# Mutating a minibinder against a HicA family toxin

The target, a type II toxin-antitoxin system HicA family toxin from Candidatus Puniceispirillum marinum: MPARELFRMASSKRTLKVREVIAALEKHGFTQEPAKGSHRKFKKAGHPGHVIVSGKSGSDVIQQTLKSMIAQSGLPDACLYGECDC

The starting binder, 94 residues long: SHEFIVEIFKEYLASGGEDEEAEDILLEFFVKQVGDNPNALAAVEQILFDDDMSEEEFIELGRRAVAMIAENDPELARVFREIVRLKLEYMRQQ

The two are predicted to dock like this:
């Protein structure tokens, strides 16, 4: 199996913590906005809407929730895994 | 029937969005119901929890979310349309 494909497979399988998603969003120009309740909201200039991040900093992000945040952010999924060259 | 989730959302709104138990129930419910469609779940989460959209943006997002849900679950779509209506009414009172 080519090294590049092994790299992509490994990165797509690991479970992220909420704090890792927050760090990735911030790296890509999102900033945290005030929110009520237990969720966090992130906004990027020129990007419509917010990215809603639920859960405590040390909690695991399940795949359905991660894919939702990727969709909200408009970022490639590799960027959430810290593997984006952009 | 999923009508109970409308009552949970009413309680959530009555708390001004600060009822963390209601927030958790809402998220868990919709992850179970639409979590296999990331675009639908994203739209649902934004309707429920993002209170900074313009009215125009909110209405359009709500319409798209209802349509996406309706592709596989028309009854849930009807229930979510009621949630959208309640949230819009809440936003207009703020």
């Amino acid at each position: 199996m080519p090294a590049r494909e092994l790299f992509r497979m490994a990165s797509s399988k690991r479970t992220l913590k909420v704090r890792e998603v927050i760090a990735a969003l911030e790296k890509h120009g999102f900033t945290q906005e005030p929110a009520k309740g237990s969720h966090r909201k992130f906004k990027k200039a020129g990007h419509p809407g917010h990215v809603i991040v639920s859960g405590k900093s040390g909690s695991d992000v399940i795949q359905q929730t991660l894919k939702s945040m990727i969709a909200q952010s408009g970022l490639p999924d590799a960027c959430l895994y810290g593997e984006c060259d952009c | 029937s999923h009508e109970f989730i409308v009552e949970i959302f009413k309680e959530y709104l009555a708390s001004g969005g600060e009822d963390e138990e209601a927030e958790d129930i809402l998220l868990e419910f919709f992850v179970k119901q639409v979590g296999d469609n990331p675009n639908a779940l994203a739209a649902v989460e934004q309707i429920l929890f993002d209170d900074d959209m313009s009215e125009e943006e909110f209405i359009e997002l709500g319409r798209r979310a209802v349509a996406m849900i309706a592709e596989n679950d028309p009854e849930l779509a009807r229930v979510f349309r009621e949630i959208v209506r309640l949230k819009l009414e809440y936003m207009r009172q703020q």

The site ran from a target loop carrying K36, G37, S38 and H39, past K41, H50 and I52, to a helical face presenting Q64, K67, S68 and Q72. The start of binder helix 2 met the target loop, while binder helix 3 and the acidic loop after it covered the rest. Every structure and change in binding described here was computed, not measured.

Each variant was built on the baseline, the best design up to that point, and compared with it.

## 1. E23M+F49H

The predicted change in binding for E23M+F49H was a large decrease. In binder helix 2, E23 had hydrogen-bonded to target S38 and H39. In helix 3, F49 had packed against target H39 and I52, its backbone bonding to H39. The variant could not be placed reliably on the target. Methionine cannot reproduce a carboxylate's hydrogen bonds, and histidine is smaller and more polar than phenylalanine, so either mutation may have loosened the hold on target H39.

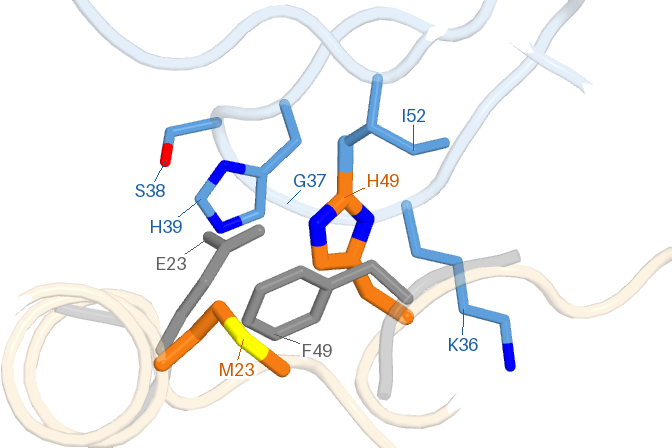
F49H and E23M near target S38, H39 and I52, with old side chains in gray, new ones in orange and target residues in blue. The close-ups each come from a single predicted structure, whose polar contacts are dashed; a bond that most other predictions lack is treated as absent in the text.

## 2. E45G+F49I+D50A

With E45G+F49I+D50A, predicted affinity fell far below the baseline. Binder E45 had hydrogen-bonded to target S68 and Q72, and D50, in the loop after helix 3, to target H50. No convincing complex emerged. The mutations removed those polar groups, took away the aromatic ring at binder 49 and put a flexible glycine in a helix. Any of these could have been responsible.

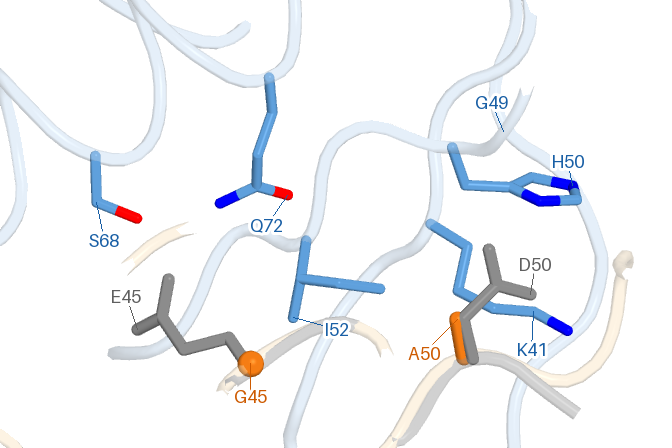
E45G and D50A, laid onto the earlier design's pose, near target H50, I52, S68 and Q72.

## 3. E28N

E28N was predicted to make a better binder than the baseline. Neither residue at this helix 2 position kept a steady contact with the target, so the contacts did not explain the gain. Removing a charge from an acidic stretch may have eased repulsion within the binder. E28N was carried forward.

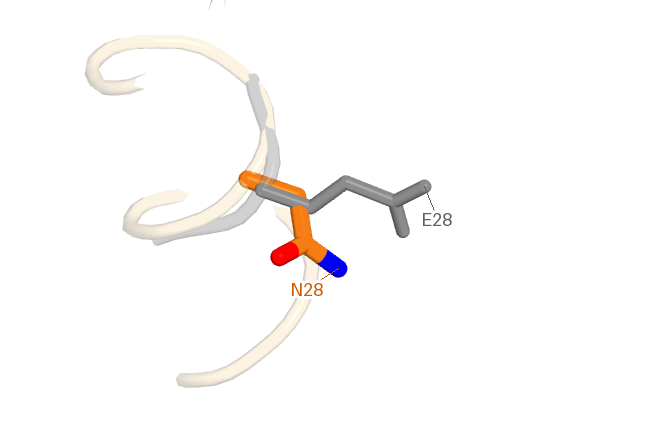
E28N, with no target residue close enough to be drawn.

## 4. L41W+M53Y

Bearing L41W+M53Y, the binder was expected to bind much less strongly. L41, in binder helix 3, had rested against target Q64 and S68, while M53, in the loop beyond, had no lasting contact. The model gave no dependable binding arrangement. Both mutations introduced large aromatic rings, but without a trustworthy structure I could not tell whether either, or only this combination, was at fault.

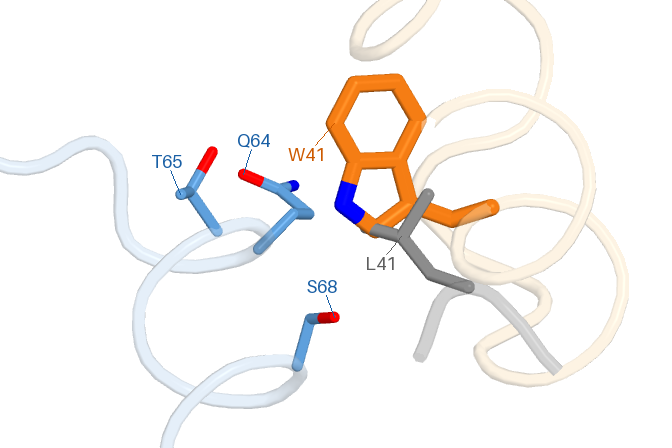
L41W near target Q64, T65 and S68.

## 5. L41I+E45D

L41I+E45D was flagged for a large predicted loss of affinity. Binder L41 and E45 sat a turn apart, both touching target S68, and the variant had no well-defined position on the target. These conservative-looking swaps changed the geometry: isoleucine branches next to the backbone, and aspartate is a carbon shorter than glutamate. The pair may no longer have reached the target helix properly.

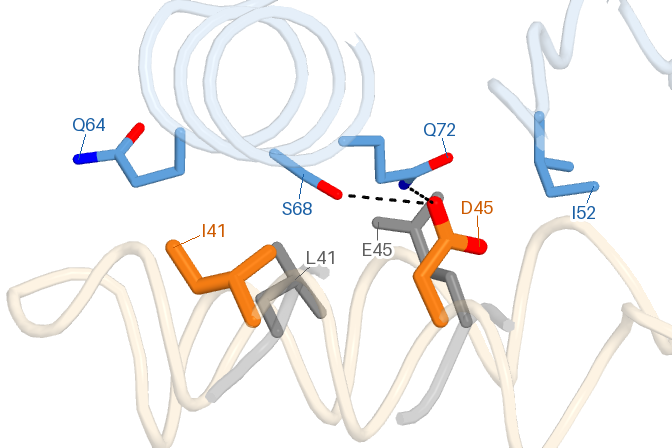
E45D and L41I near target I52, Q64, S68 and Q72.

## 6. F4Y+L41W+E45Q

In the presence of F4Y+L41W+E45Q, modelled binding was enhanced. Binder W41 still packed on target S68 and, in place of leucine's contact with Q64, hydrogen-bonded to T65, which an indole NH can do and leucine's side chain cannot. Binder Q45 kept the bond to target S68 and also lay against I52, where a neutral amide plausibly sits better than a charge. Binder D36 gained a hydrogen bond to target Q64, while position 4, in helix 1, stayed out of steady contact.

No single mutation could take the credit, but L41W had also been in variant 4, so its effect evidently depended on its company. All three mutations entered the baseline.

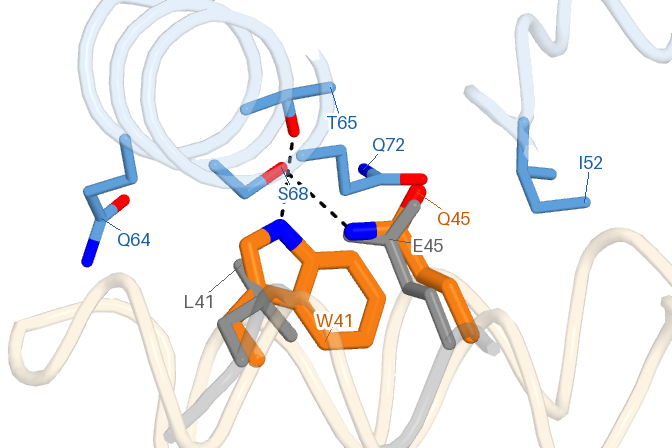
E45Q and L41W near target I52, Q64, T65 and S68.

## 7. D50E

The predicted change in binding for D50E was essentially none. The longer acid kept the packing and hydrogen bond with target H50 and also reached its backbone, and binder E23 gained packing on target H39. However, binder F49 lost its backbone bond to target H39, and binder D52 its salt bridge to target K41. Gains and losses apparently cancelled, and the baseline kept D50.

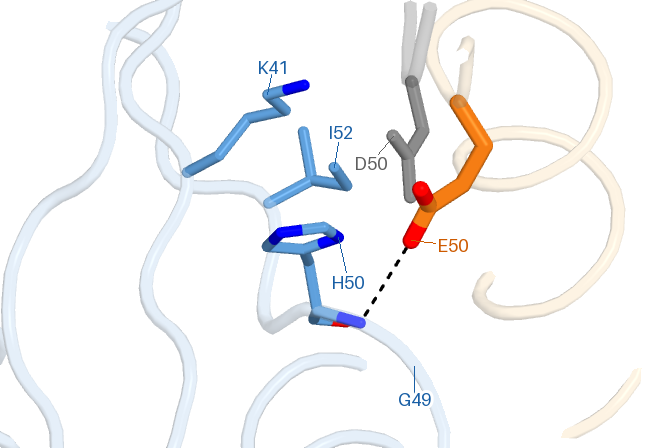
D50E near target K41, G49, H50 and I52.

## 8. E18A+E20G+E23D

E18A+E20G+E23D lowered the computed affinity sharply. Binder E18 had only grazed target G37, and E20 had packed on S38, but E23 had hydrogen-bonded to side chains and backbone at target S38 and H39. No reliable complex was found. Aspartate may have been too short for that network, although glycine at binder 20 could also have frayed the start of helix 2.

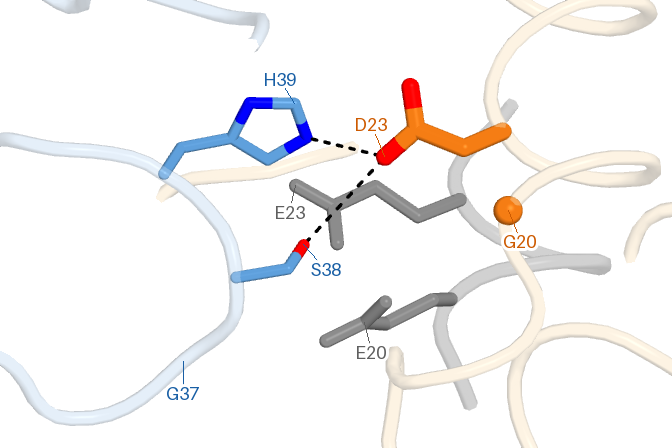
E23D and E20G near target G37, S38 and H39.

## 9. E20Y+Q45R

Against the baseline, E20Y+Q45R was predicted to leave a far poorer binder. Binder E20 had leaned on target S38, and Q45 had bridged target I52 and S68. The variant's placement was too uncertain to assign new contacts. Arginine may have been too long for that space, or poorly matched to a lysine-rich site, but the tyrosine could not be excluded as the cause.

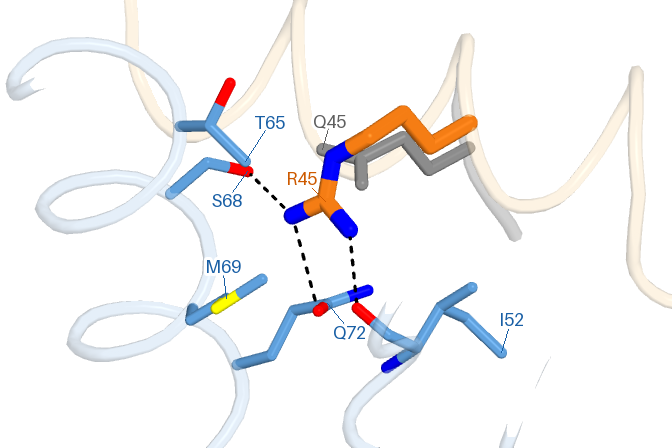
Q45R near target I52, T65, S68 and Q72.

## 10. G35L

Bearing G35L alone, the binder was predicted to hold the target far more weakly. G35, in the loop between binder helices 2 and 3, had only brushed target Q64, yet the variant had no credible bound structure. Glycine permits backbone angles that other residues resist, so this turn may have needed it, or simply lacked room for a side chain.

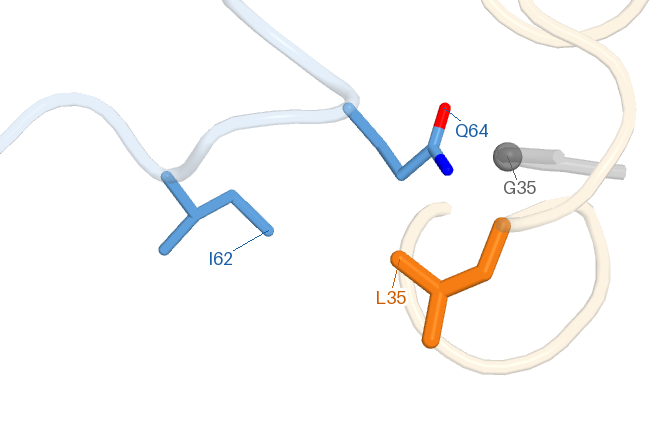
G35L near target I62 and Q64.

## 11. E23K+A42R

E23K+A42R drew a prediction of heavy affinity loss, with no settled position on the target. Lysine replaced the binder carboxylate that had accepted hydrogen bonds from target S38 and H39 with a positively charged donor. Arginine replaced the small helix 3 alanine that had packed on target Q72. Charge mismatch and crowding were both plausible, and this was another unfavorable variant lacking E23, though that residue was never changed alone.

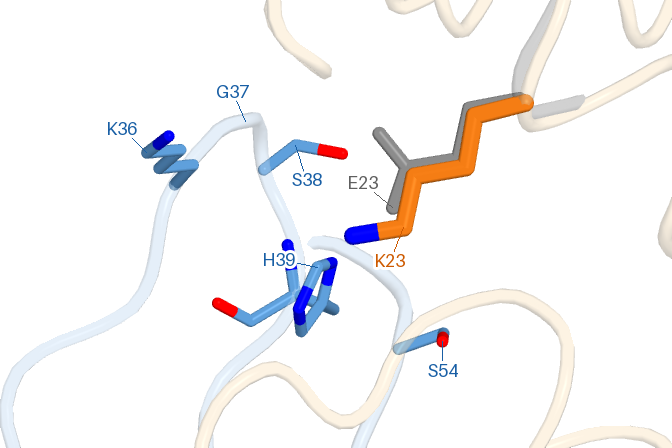
E23K, laid onto the earlier design's pose, near target K36, S38, H39 and S54.

## 12. G35N+D50S

In the presence of G35N+D50S, modelled binding was greatly diminished and the complex poorly defined. Binder G35 had been at the edge of target Q64, and D50 had packed and hydrogen-bonded with target H50. Asparagine often substitutes for glycine in turns, but given G35L, this position may have tolerated no side chain. Serine's shorter reach and lack of charge could also have cost the contact with target H50.

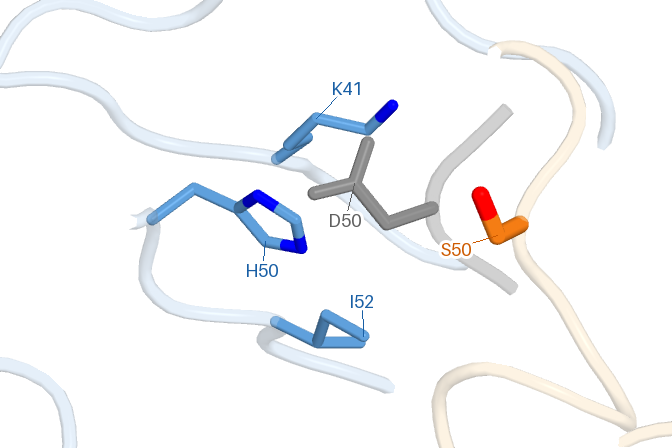
D50S near target K41, H50 and I52.

## 13. M53Y+V66I

The predicted change in binding for M53Y+V66I was an increase. Where binder M53 had made no steady contact, Y53 packed on target H50 and hydrogen-bonded to its backbone, a natural use of a ring bearing a hydroxyl. Position 66, in binder helix 4, had no persistent target contact before or after. The tyrosine offered the visible explanation, but it was not isolated, and it had been part of unfavorable variant 4 in another background. Both mutations were kept.

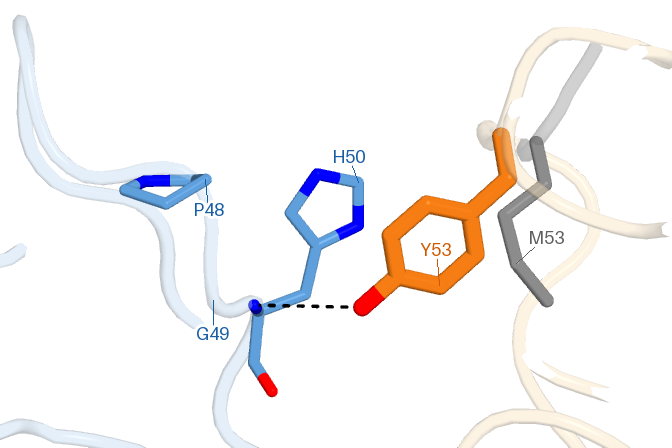
M53Y near target P48, G49 and H50.

## 14. A22L+Q46N

A22L+Q46N raised the predicted affinity above the baseline. In binder helix 3, the shorter N46 retained the hydrogen bond to the backbone of target H50 and added one to Q72, linking two parts of the site. Binder D50 gained packing on target K41, while binder E18 lost a bond to the backbone of target G37. Position 22, in helix 2, stayed clear of steady contact, so any contribution from leucine was probably indirect. The pair joined the baseline.

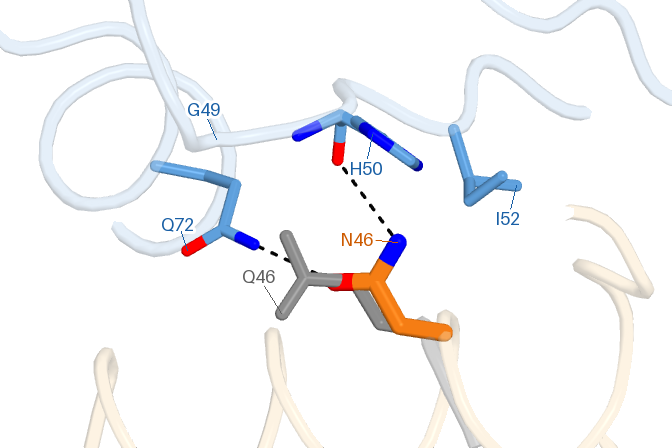
Q46N near target G49, H50, I52 and Q72.

## 15. D52P

D52P was predicted to make a much poorer binder than the baseline. In the binder loop, D52 had formed salt bridges with target K41 and K43, whereas proline made no lasting contact. Binder D50 also lost its packing on target K41, and binder Y90 its hydrogen bond to target K36. The lost charge pairing probably mattered, and proline's constrained backbone may have spread the damage by reshaping the loop.

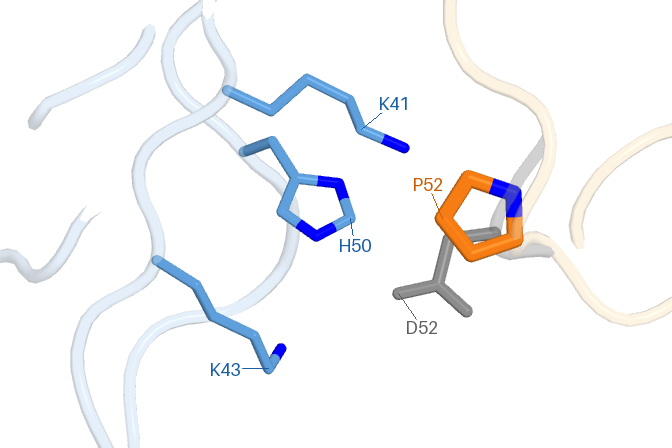
D52P near target K41, K43 and H50.

## 16. L27M+Y53G

Bearing L27M+Y53G, the binder was expected to bind far less strongly. In binder helix 2, M27 packed on target S54, which leucine had hardly reached, but G53 gave up the tyrosine's packing on target H50. Other contacts went too: binder A42 with target S68, N46 with the target H50 backbone, and D50 with target K41. I suspect that glycine loosened the loop, although the methionine's effect could not be separated. The baseline stood.

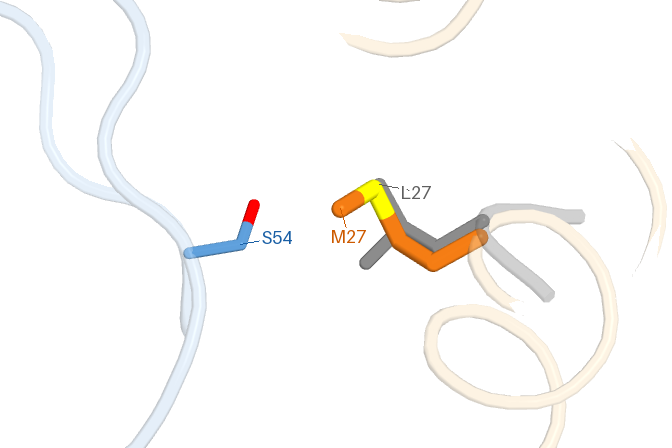
L27M near target S54.

## The final design

The best design was variant 14, with this sequence: SHEYIVEIFKEYLASGGEDEELEDILLNFFVKQVGDNPNAWAAVQNILFDDDYSEEEFIELGRRAIAMIAENDPELARVFREIVRLKLEYMRQQ

It carried F4Y+A22L+E28N+L41W+E45Q+Q46N+M53Y+V66I, had a confidently modelled interface, and was predicted to bind far better than the starting design.

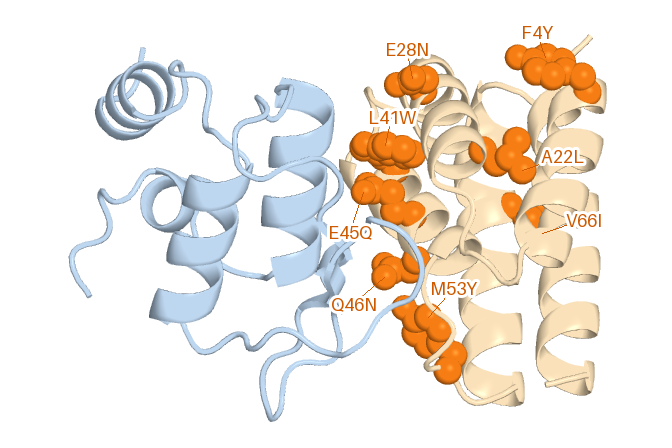
The final complex, with the target in pale blue, the binder in pale orange and side chains that differ from the start as orange spheres.

## What this target wants

At the target loop, the predictions favored a full-length glutamate at binder 23 to hydrogen-bond with S38 and H39, with phenylalanine at binder 49 against H39. Along binder helix 3, they favored tryptophan at 41 for target T65 and S68, a small residue at 42, and neutral amides at 45 and 46: glutamine between target I52 and S68, and asparagine between the target H50 backbone and Q72. These preferences came from combined mutations and may depend on context.

Around target K41, K43 and H50, the predictions favored an acidic binder loop, with aspartate or glutamate at 50, aspartate at 52 and tyrosine at 53. In the final model, binder D51 and Y90 also engaged target K36.

The clearest things to avoid were leucine in place of binder G35 and proline in place of D52. Variants that shortened the side chain at 23 or 45, put basic residues at 23, 42 or 45, or introduced glycine at 20, 45 or 53 were also disfavored, though always alongside other mutations. Contacts were an incomplete guide, since both E28N and G35L changed predicted binding from positions that had scarcely touched the target, if at all.